User: How can a nanobody grip a surface that mixes greasy helix side chains, charged groups and a polar strand and loop? The target is a bacterial TlpA family protein disulfide reductase.

Target: MKIKLPLTLFCLFLISCEKGDIEIFDSKPIFSSSLNGEWILVNYWADWCPPCIKEIPEIVSFSKKNPEVKVFAFNFDRLDAEDLRPQIKKFGITYPSMITHPKTLWGIETPKTLPATYFISPTGEIVFASLQPQDEASLSLIYRDLQNGV

Starting nanobody: EVQLVESGGGVVQPGGSLRLSCAASGFTFRKHLMSWVRQAPGKGPEWVSSIGARGRATLYADSVKGRFTISRDNSKNTLYLQMNSLRPEDTALYYCARDVAPGSYWLDDLSDDHSSQGTLVTVSS

Structure prediction before any mutation:
Amino acid sequence: MKIKLPLTLFCLFLISCEKGDIEIFDSKPIFSSSLNGEWILVNYWADWCPPCIKEIPEIVSFSKKNPEVKVFAFNFDRLDAEDLRPQIKKFGITYPSMITHPKTLWGIETPKTLPATYFISPTGEIVFASLQPQDEASLSLIYRDLQNGV
Amino acid sequence: EVQLVESGGGVVQPGGSLRLSCAASGFTFRKHLMSWVRQAPGKGPEWVSSIGARGRATLYADSVKGRFTISRDNSKNTLYLQMNSLRPEDTALYYCARDVAPGSYWLDDLSDDHSSQGTLVTVSS
């Protein structure tokens, strides 16, 4: 018999050891493994970036039309909660805001301009990167185009 | 350095056809959405069509649907626009652009240091 711990203690140990490694603003951390098999969109933004602000309603619409896509915002300035919270409300960002830097998860090179938008495949590969504003129609075209790939 | 070079424009009569090409270099072409944008004299830029990075999905402005066909050859880093049934209102300077959203005025940033000159299409009787 190779198991010394009761099943109940093993489950508690797993829960304790597997706290989420991805911090989300005003939410419980999530596990990076929970993103395996998912389509992911990451949008980099800042309040000093007018095209970023104009883009947000388009991303909101895309997210509503494609609820299976895991959409995340990432504030380029990495504002703390006191400064970030009023901006999220002011600009109508309805999808989660990632606090963990996307570079640590997917190796995204820091964009030279904003806005920046990335699609990440179910296998964790960056399959689209744009340093230009997008709208709901272009995001949907990009997503539809990517879904048919390997 | 990103470079986009358009060609294939010219003067045609209404109802005529032209095929535009855009040769791309300096970036991984197959990883980017590509678009055609046009600018008529004295007017702002107008989005015409977009094609997904793999060439599997396309979008068209209502004004060109059924007449224009966007395509790409990723092995040649080349974007195409087949224009049929041309009308005088299609007269414009045509640009290709990387990652440009449809119907958007963020088209002001079409040109980086690799700025394309576009290719002129004139449709007149």

Reply: It has to cover nonpolar atoms while giving buried polar groups partners to replace water. Every structure and binding verdict here is predicted from a modelled interface, not measured. Numbering is sequential along each chain, without an antibody scheme, and each variant is compared with the parent, the best design so far.

User: Is the K31→R + H32→F + L33→Q variant, in CDR1, a poorer binder than the parent?

Reply: Yes, it is predicted to be far poorer. In the parent, binder K31 and H32 graze a target strand, and L33 rests on target I142. Polar glutamine may spoil that hydrophobic contact, but the variant has no reliable pose, and no substitution can be singled out.

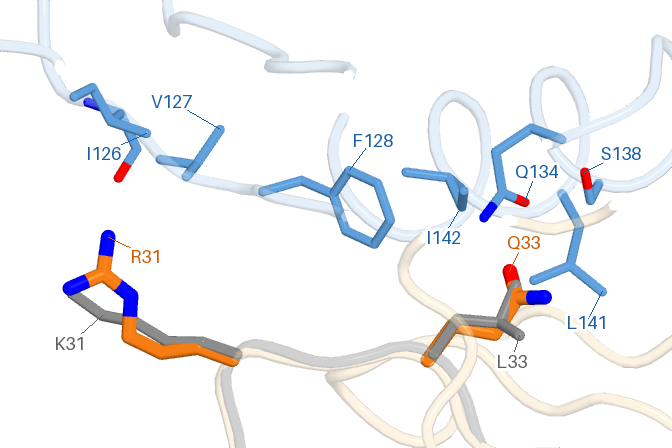
L33→Q and K31→R overlaid on the parent's pose near target V127 and I142, with old side chains gray, new ones orange and target residues blue. Only one of the repeated predictions is pictured each time, with dashes for its possible hydrogen bonds; the description keeps to bonds found in a majority of the models.

User: Does A101→Y, in CDR3, leave affinity intact?

Reply: No, predicted affinity drops sharply. The alanine lies against target loop residues Q134 and D135. With tyrosine, no convincing complex emerges, suggesting too little room for a ring.

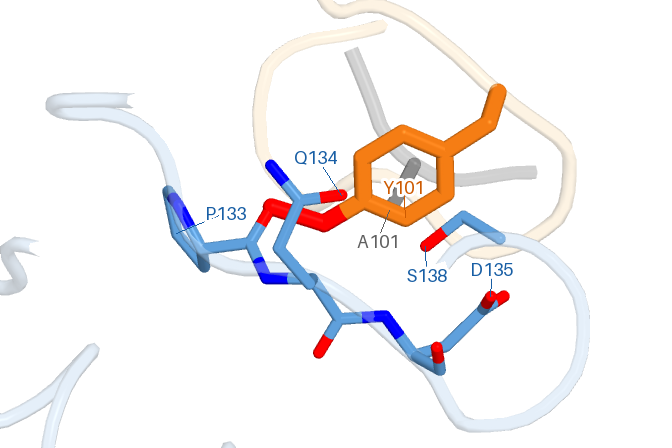
A101→Y beside target Q134 and D135.

User: Is binding enhanced by A53→W + T58→F + A101→R?

Reply: No, it is predicted to be greatly diminished, with no dependable pose. In the parent's CDR2, the A53 backbone hydrogen-bonds to target D145, while T58 skims target L141 and R144. All three substitutions add bulk, so crowding is plausible, perhaps again at 101.

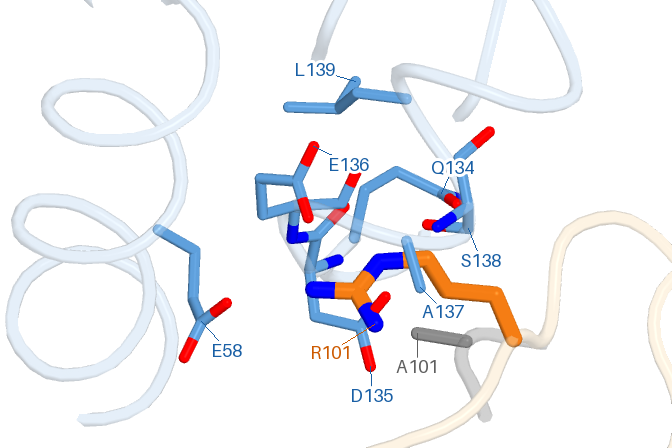
A101→R overlaid on the parent's pose near target Q134, D135 and E136.

User: Does D99→W, in CDR3, make a poorer binder?

Reply: Yes, a much poorer one in the prediction. The aspartate sits against target S130 and Q132, and its backbone hydrogen-bonds to target Q134. The variant cannot be placed reliably, perhaps because tryptophan suits this polar spot badly.

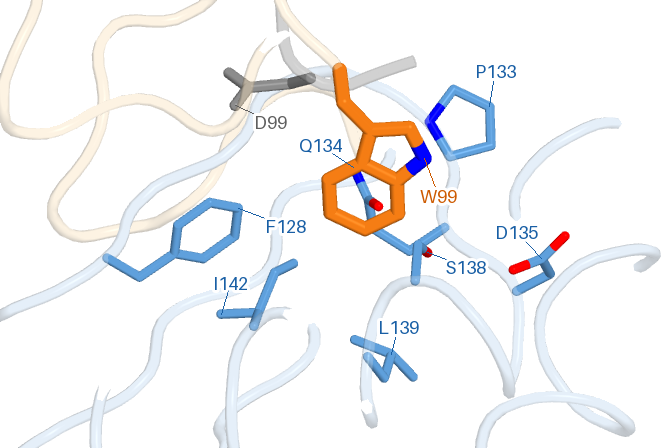
D99→W near target F128, P133 and Q134.

User: Does affinity survive D109→P, further along CDR3?

Reply: Yes, predicted affinity is intact. Neither residue keeps hold of the target. Binder D113 gains a hydrogen bond and packing with target Q132, but without clear benefit, so the parent stays.

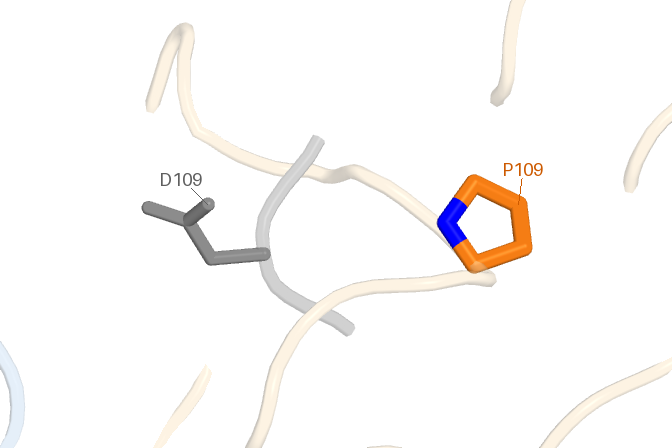
D109→P with the parent overlaid on the new pose and no target residue near enough to draw.

User: Does G52→A, in CDR2, enhance binding?

Reply: No, modelled binding falls steeply. The glycine just brushes target L141 and D145, and alanine leaves no credible pose. Even a methyl group may crowd the target helix or distort the binder loop.

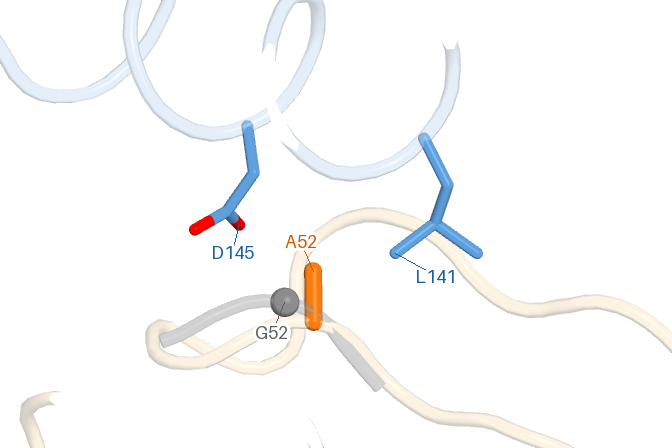
G52→A beside target L141 and D145.

User: Is the CDR3 variant G103→S + Y105→F + W106→G a poorer binder?

Reply: No, it is predicted to be far better, and it becomes the parent. Binder G103 and Y105 have no lasting contacts, whereas S103 hydrogen-bonds to target D135 through both backbone and hydroxyl, and F105 lies against target K54 and P133. Removing W106 gives up its packing with those two residues and target P51. Binder R54 also gains a hydrogen bond to the target L146 backbone. Pairing a carboxylate while keeping an aromatic contact plausibly helps, but the credit belongs to the set.

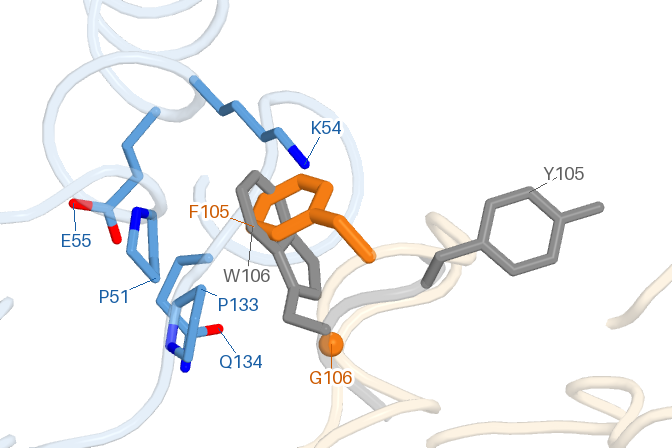
Y105→F and W106→G near target P51, K54 and P133.

User: Does I51→W + S103→E + D113→L leave affinity intact?

Reply: No, computed affinity drops heavily, and the pose is unresolved. Binder I51 and D113 only graze target L141 and Q132, respectively. Glutamate replaces the hydroxyl donor facing target D135 with a like charge, a likely penalty, though the other substitutions may contribute.

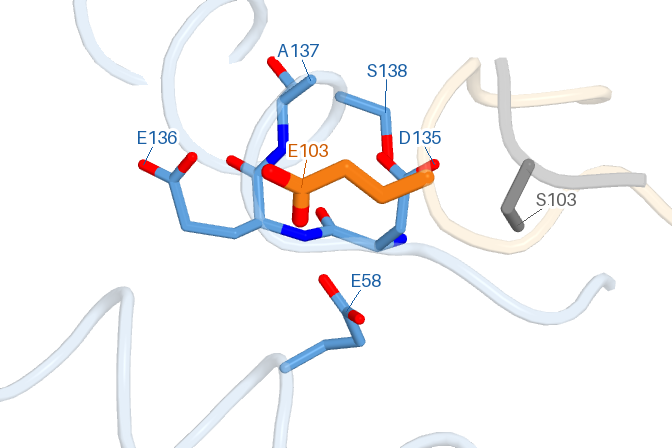
S103→E overlaid on the parent's pose near target D135 and E136.

User: Is binding enhanced by D99→V?

Reply: No, it is predicted to be much diminished. In this parent, D99 hydrogen-bonds to target S130 and Q134, while valine holds no stable contact. The pose shifts, and despite some new CDR3 packing, binder L59 leaves target L141 and binder A101 leaves target Q134. Since tryptophan also fares badly, aspartate's polarity probably matters.

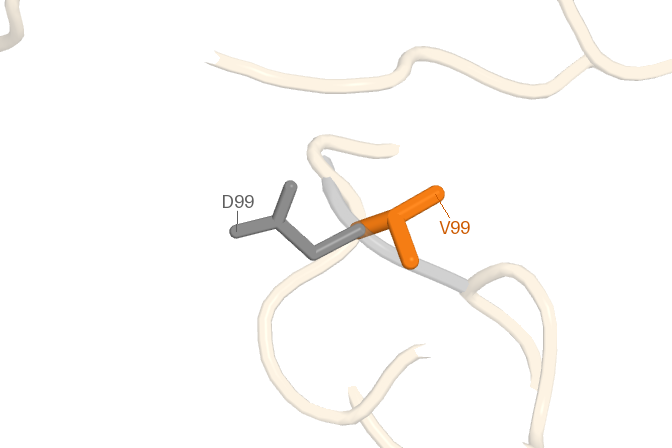
D99→V with the parent overlaid on the new pose and no target residue within drawing range.

User: Is L33→V + G52→K + S103→Y a poorer binder than the parent?

Reply: Yes, far poorer by prediction, with no trustworthy pose. Valine may fall short of target L141 and I142, which leucine reaches. Lysine adds bulk where even alanine is costly, and tyrosine may disrupt serine's bonds to target D135. Their effects cannot be separated.

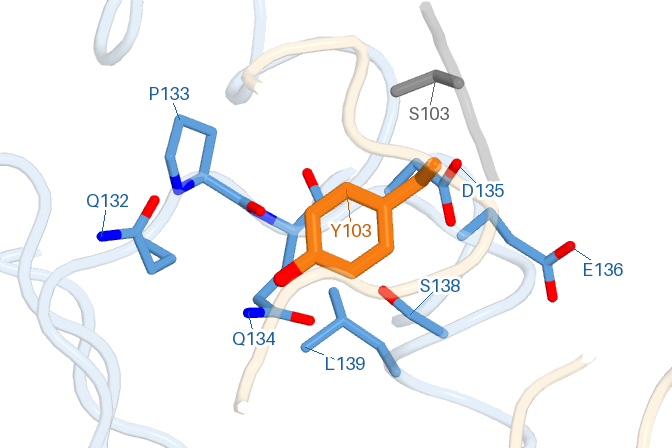
S103→Y overlaid on the parent's pose near target Q134 and D135.

User: Does G55→Y, in CDR2, preserve affinity?

Reply: No, expected affinity falls a long way. G55 belongs to a run of binder backbone groups that hydrogen-bond to target D145. Tyrosine yields no reliable complex, possibly because this turn needs glycine's conformational freedom.

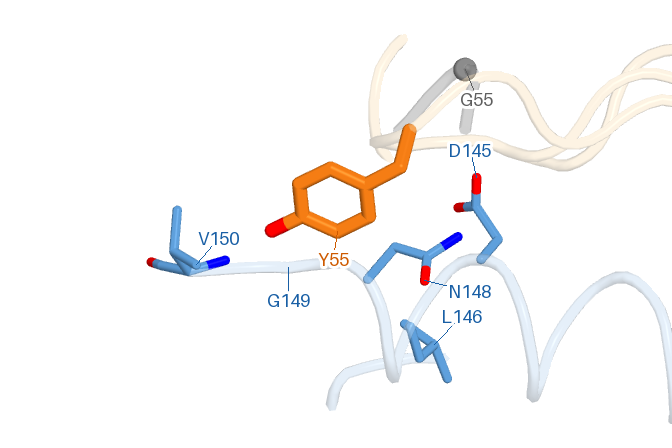
G55→Y near target D145, N148 and G149.

User: Is binding enhanced by A53→P, in the same loop?

Reply: Yes, predicted binding is enhanced, and this becomes the parent. Alanine's backbone bond to target D145 gives way to proline packing against target I142, D145 and L146. Binder K31 and H32 gain hydrogen bonds to the backbone of target I126 and A129, and binder L33 meets target S138, although binder R54 loses its bond to target L146. Proline cannot donate a backbone hydrogen bond, but its ring may compensate by covering nonpolar surface and steadying the loop.

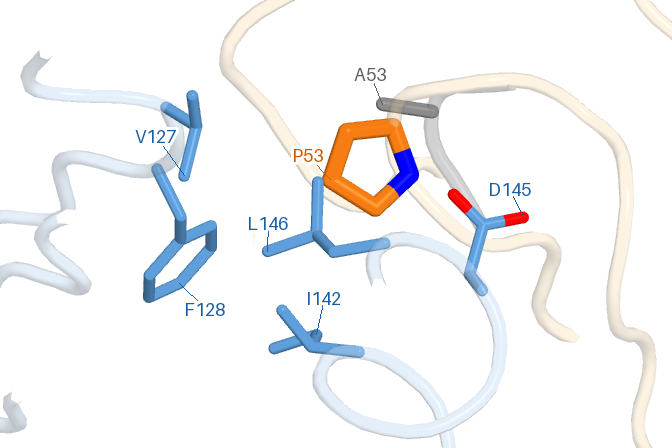
A53→P beside target I142, D145 and L146.

User: Is the G55→V variant a poorer binder?

Reply: Yes, it is modelled as much poorer. Valine keeps the backbone bond to target D145, but binder R56 loses its bond to that residue's backbone, and binder P53 and L33 part from target I142 and S138, respectively. As with tyrosine, a side chain here may strain the turn.

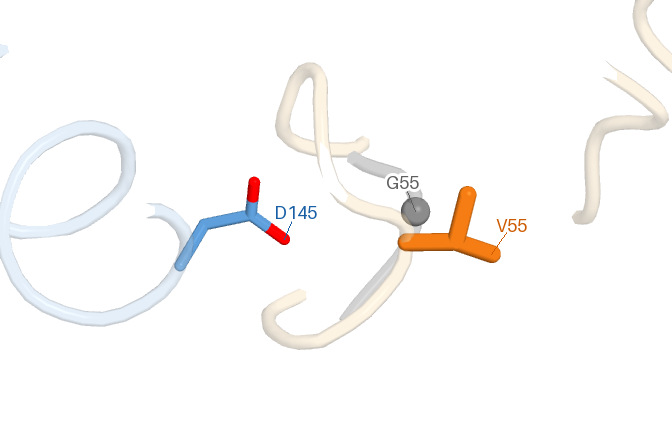
G55→V beside target D145.

User: Does K31→M leave affinity intact?

Reply: Yes, predicted affinity is about the same, so the parent stays. Lysine hydrogen-bonds with the backbone of target I126 and A129 and touches V127, while methionine simply rests on target I126. The contacts do not explain why losing those bonds costs so little.

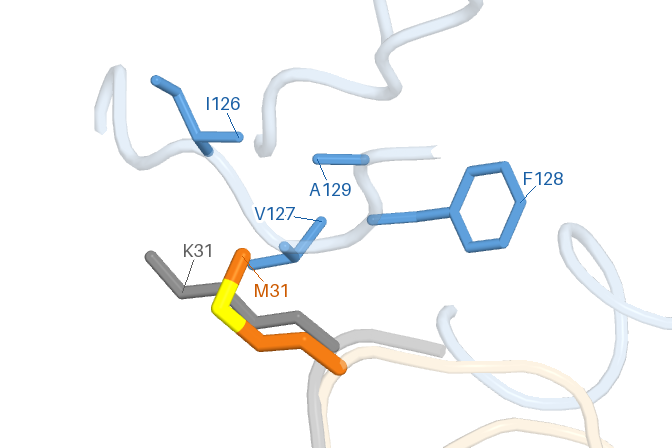
K31→M beside target I126, V127 and A129.

User: Is binding enhanced by P53→D + R56→N + D113→E?

Reply: No, computed binding is greatly diminished. Binder D53 regains the backbone bond to target D145, but sacrifices proline's packing and brings two negative charges together. Binder N56 keeps arginine's contacts with target D145 and N148, E113 loses a faint contact with target Q132, and the CDR1 contacts gained with proline disappear. Repulsion is a reasonable suspect, though not isolated.

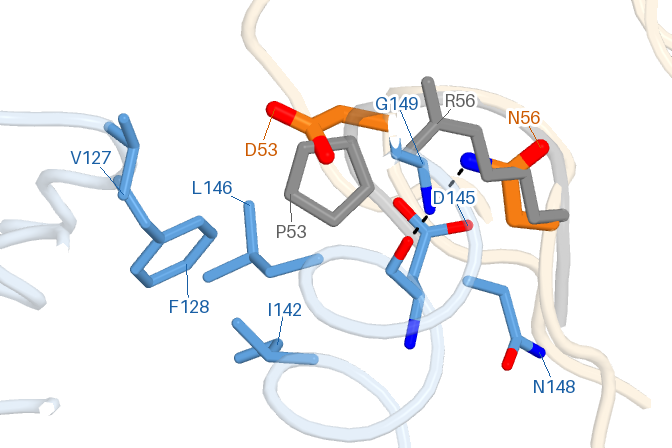
R56→N and P53→D near target I142, D145 and N148.

User: Which design is best overall?

Reply: The one carrying A53→P + G103→S + Y105→F + W106→G, which has a confidently modelled interface and is predicted to bind far better than the start.

Final nanobody: EVQLVESGGGVVQPGGSLRLSCAASGFTFRKHLMSWVRQAPGKGPEWVSSIGPRGRATLYADSVKGRFTISRDNSKNTLYLQMNSLRPEDTALYYCARDVAPSSFGLDDLSDDHSSQGTLVTVSS

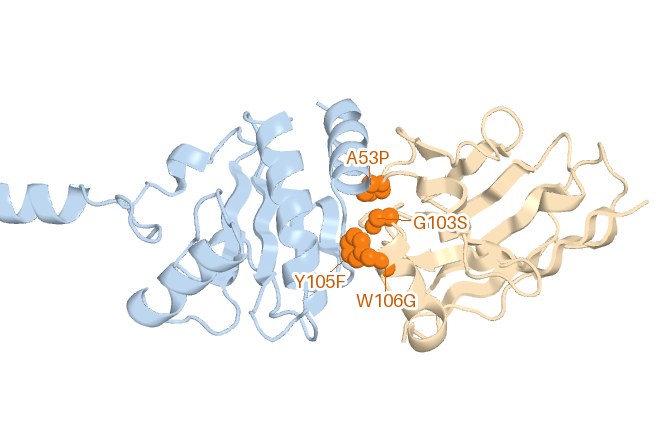
The final complex, with the target pale blue, the binder pale orange and side chains that differ from the start as orange spheres.

User: What does this target want from a binder?

Reply: The predictions favor a compact CDR2 whose backbone, from R54 to A57, surrounds target D145, with glycines at 52 and 55 and proline at 53. Nonpolar binder L33, P53 and L59 cover the target helix around L141, I142 and L146.

In CDR3, they favor aspartate at 99 for target S130 and Q134, and a small residue at 101. They also favor, as a set, serine at 103 for target D135, phenylalanine at 105 against target K54 and P133, and glycine at 106. Binder positions 31 and 109 appear more forgiving.

They argue against side chains at 52 or 55, bulk at 101 and hydrophobic replacements at 99. More tentatively, they disfavor acidic residues at 53 or 103, which face the target's own aspartates.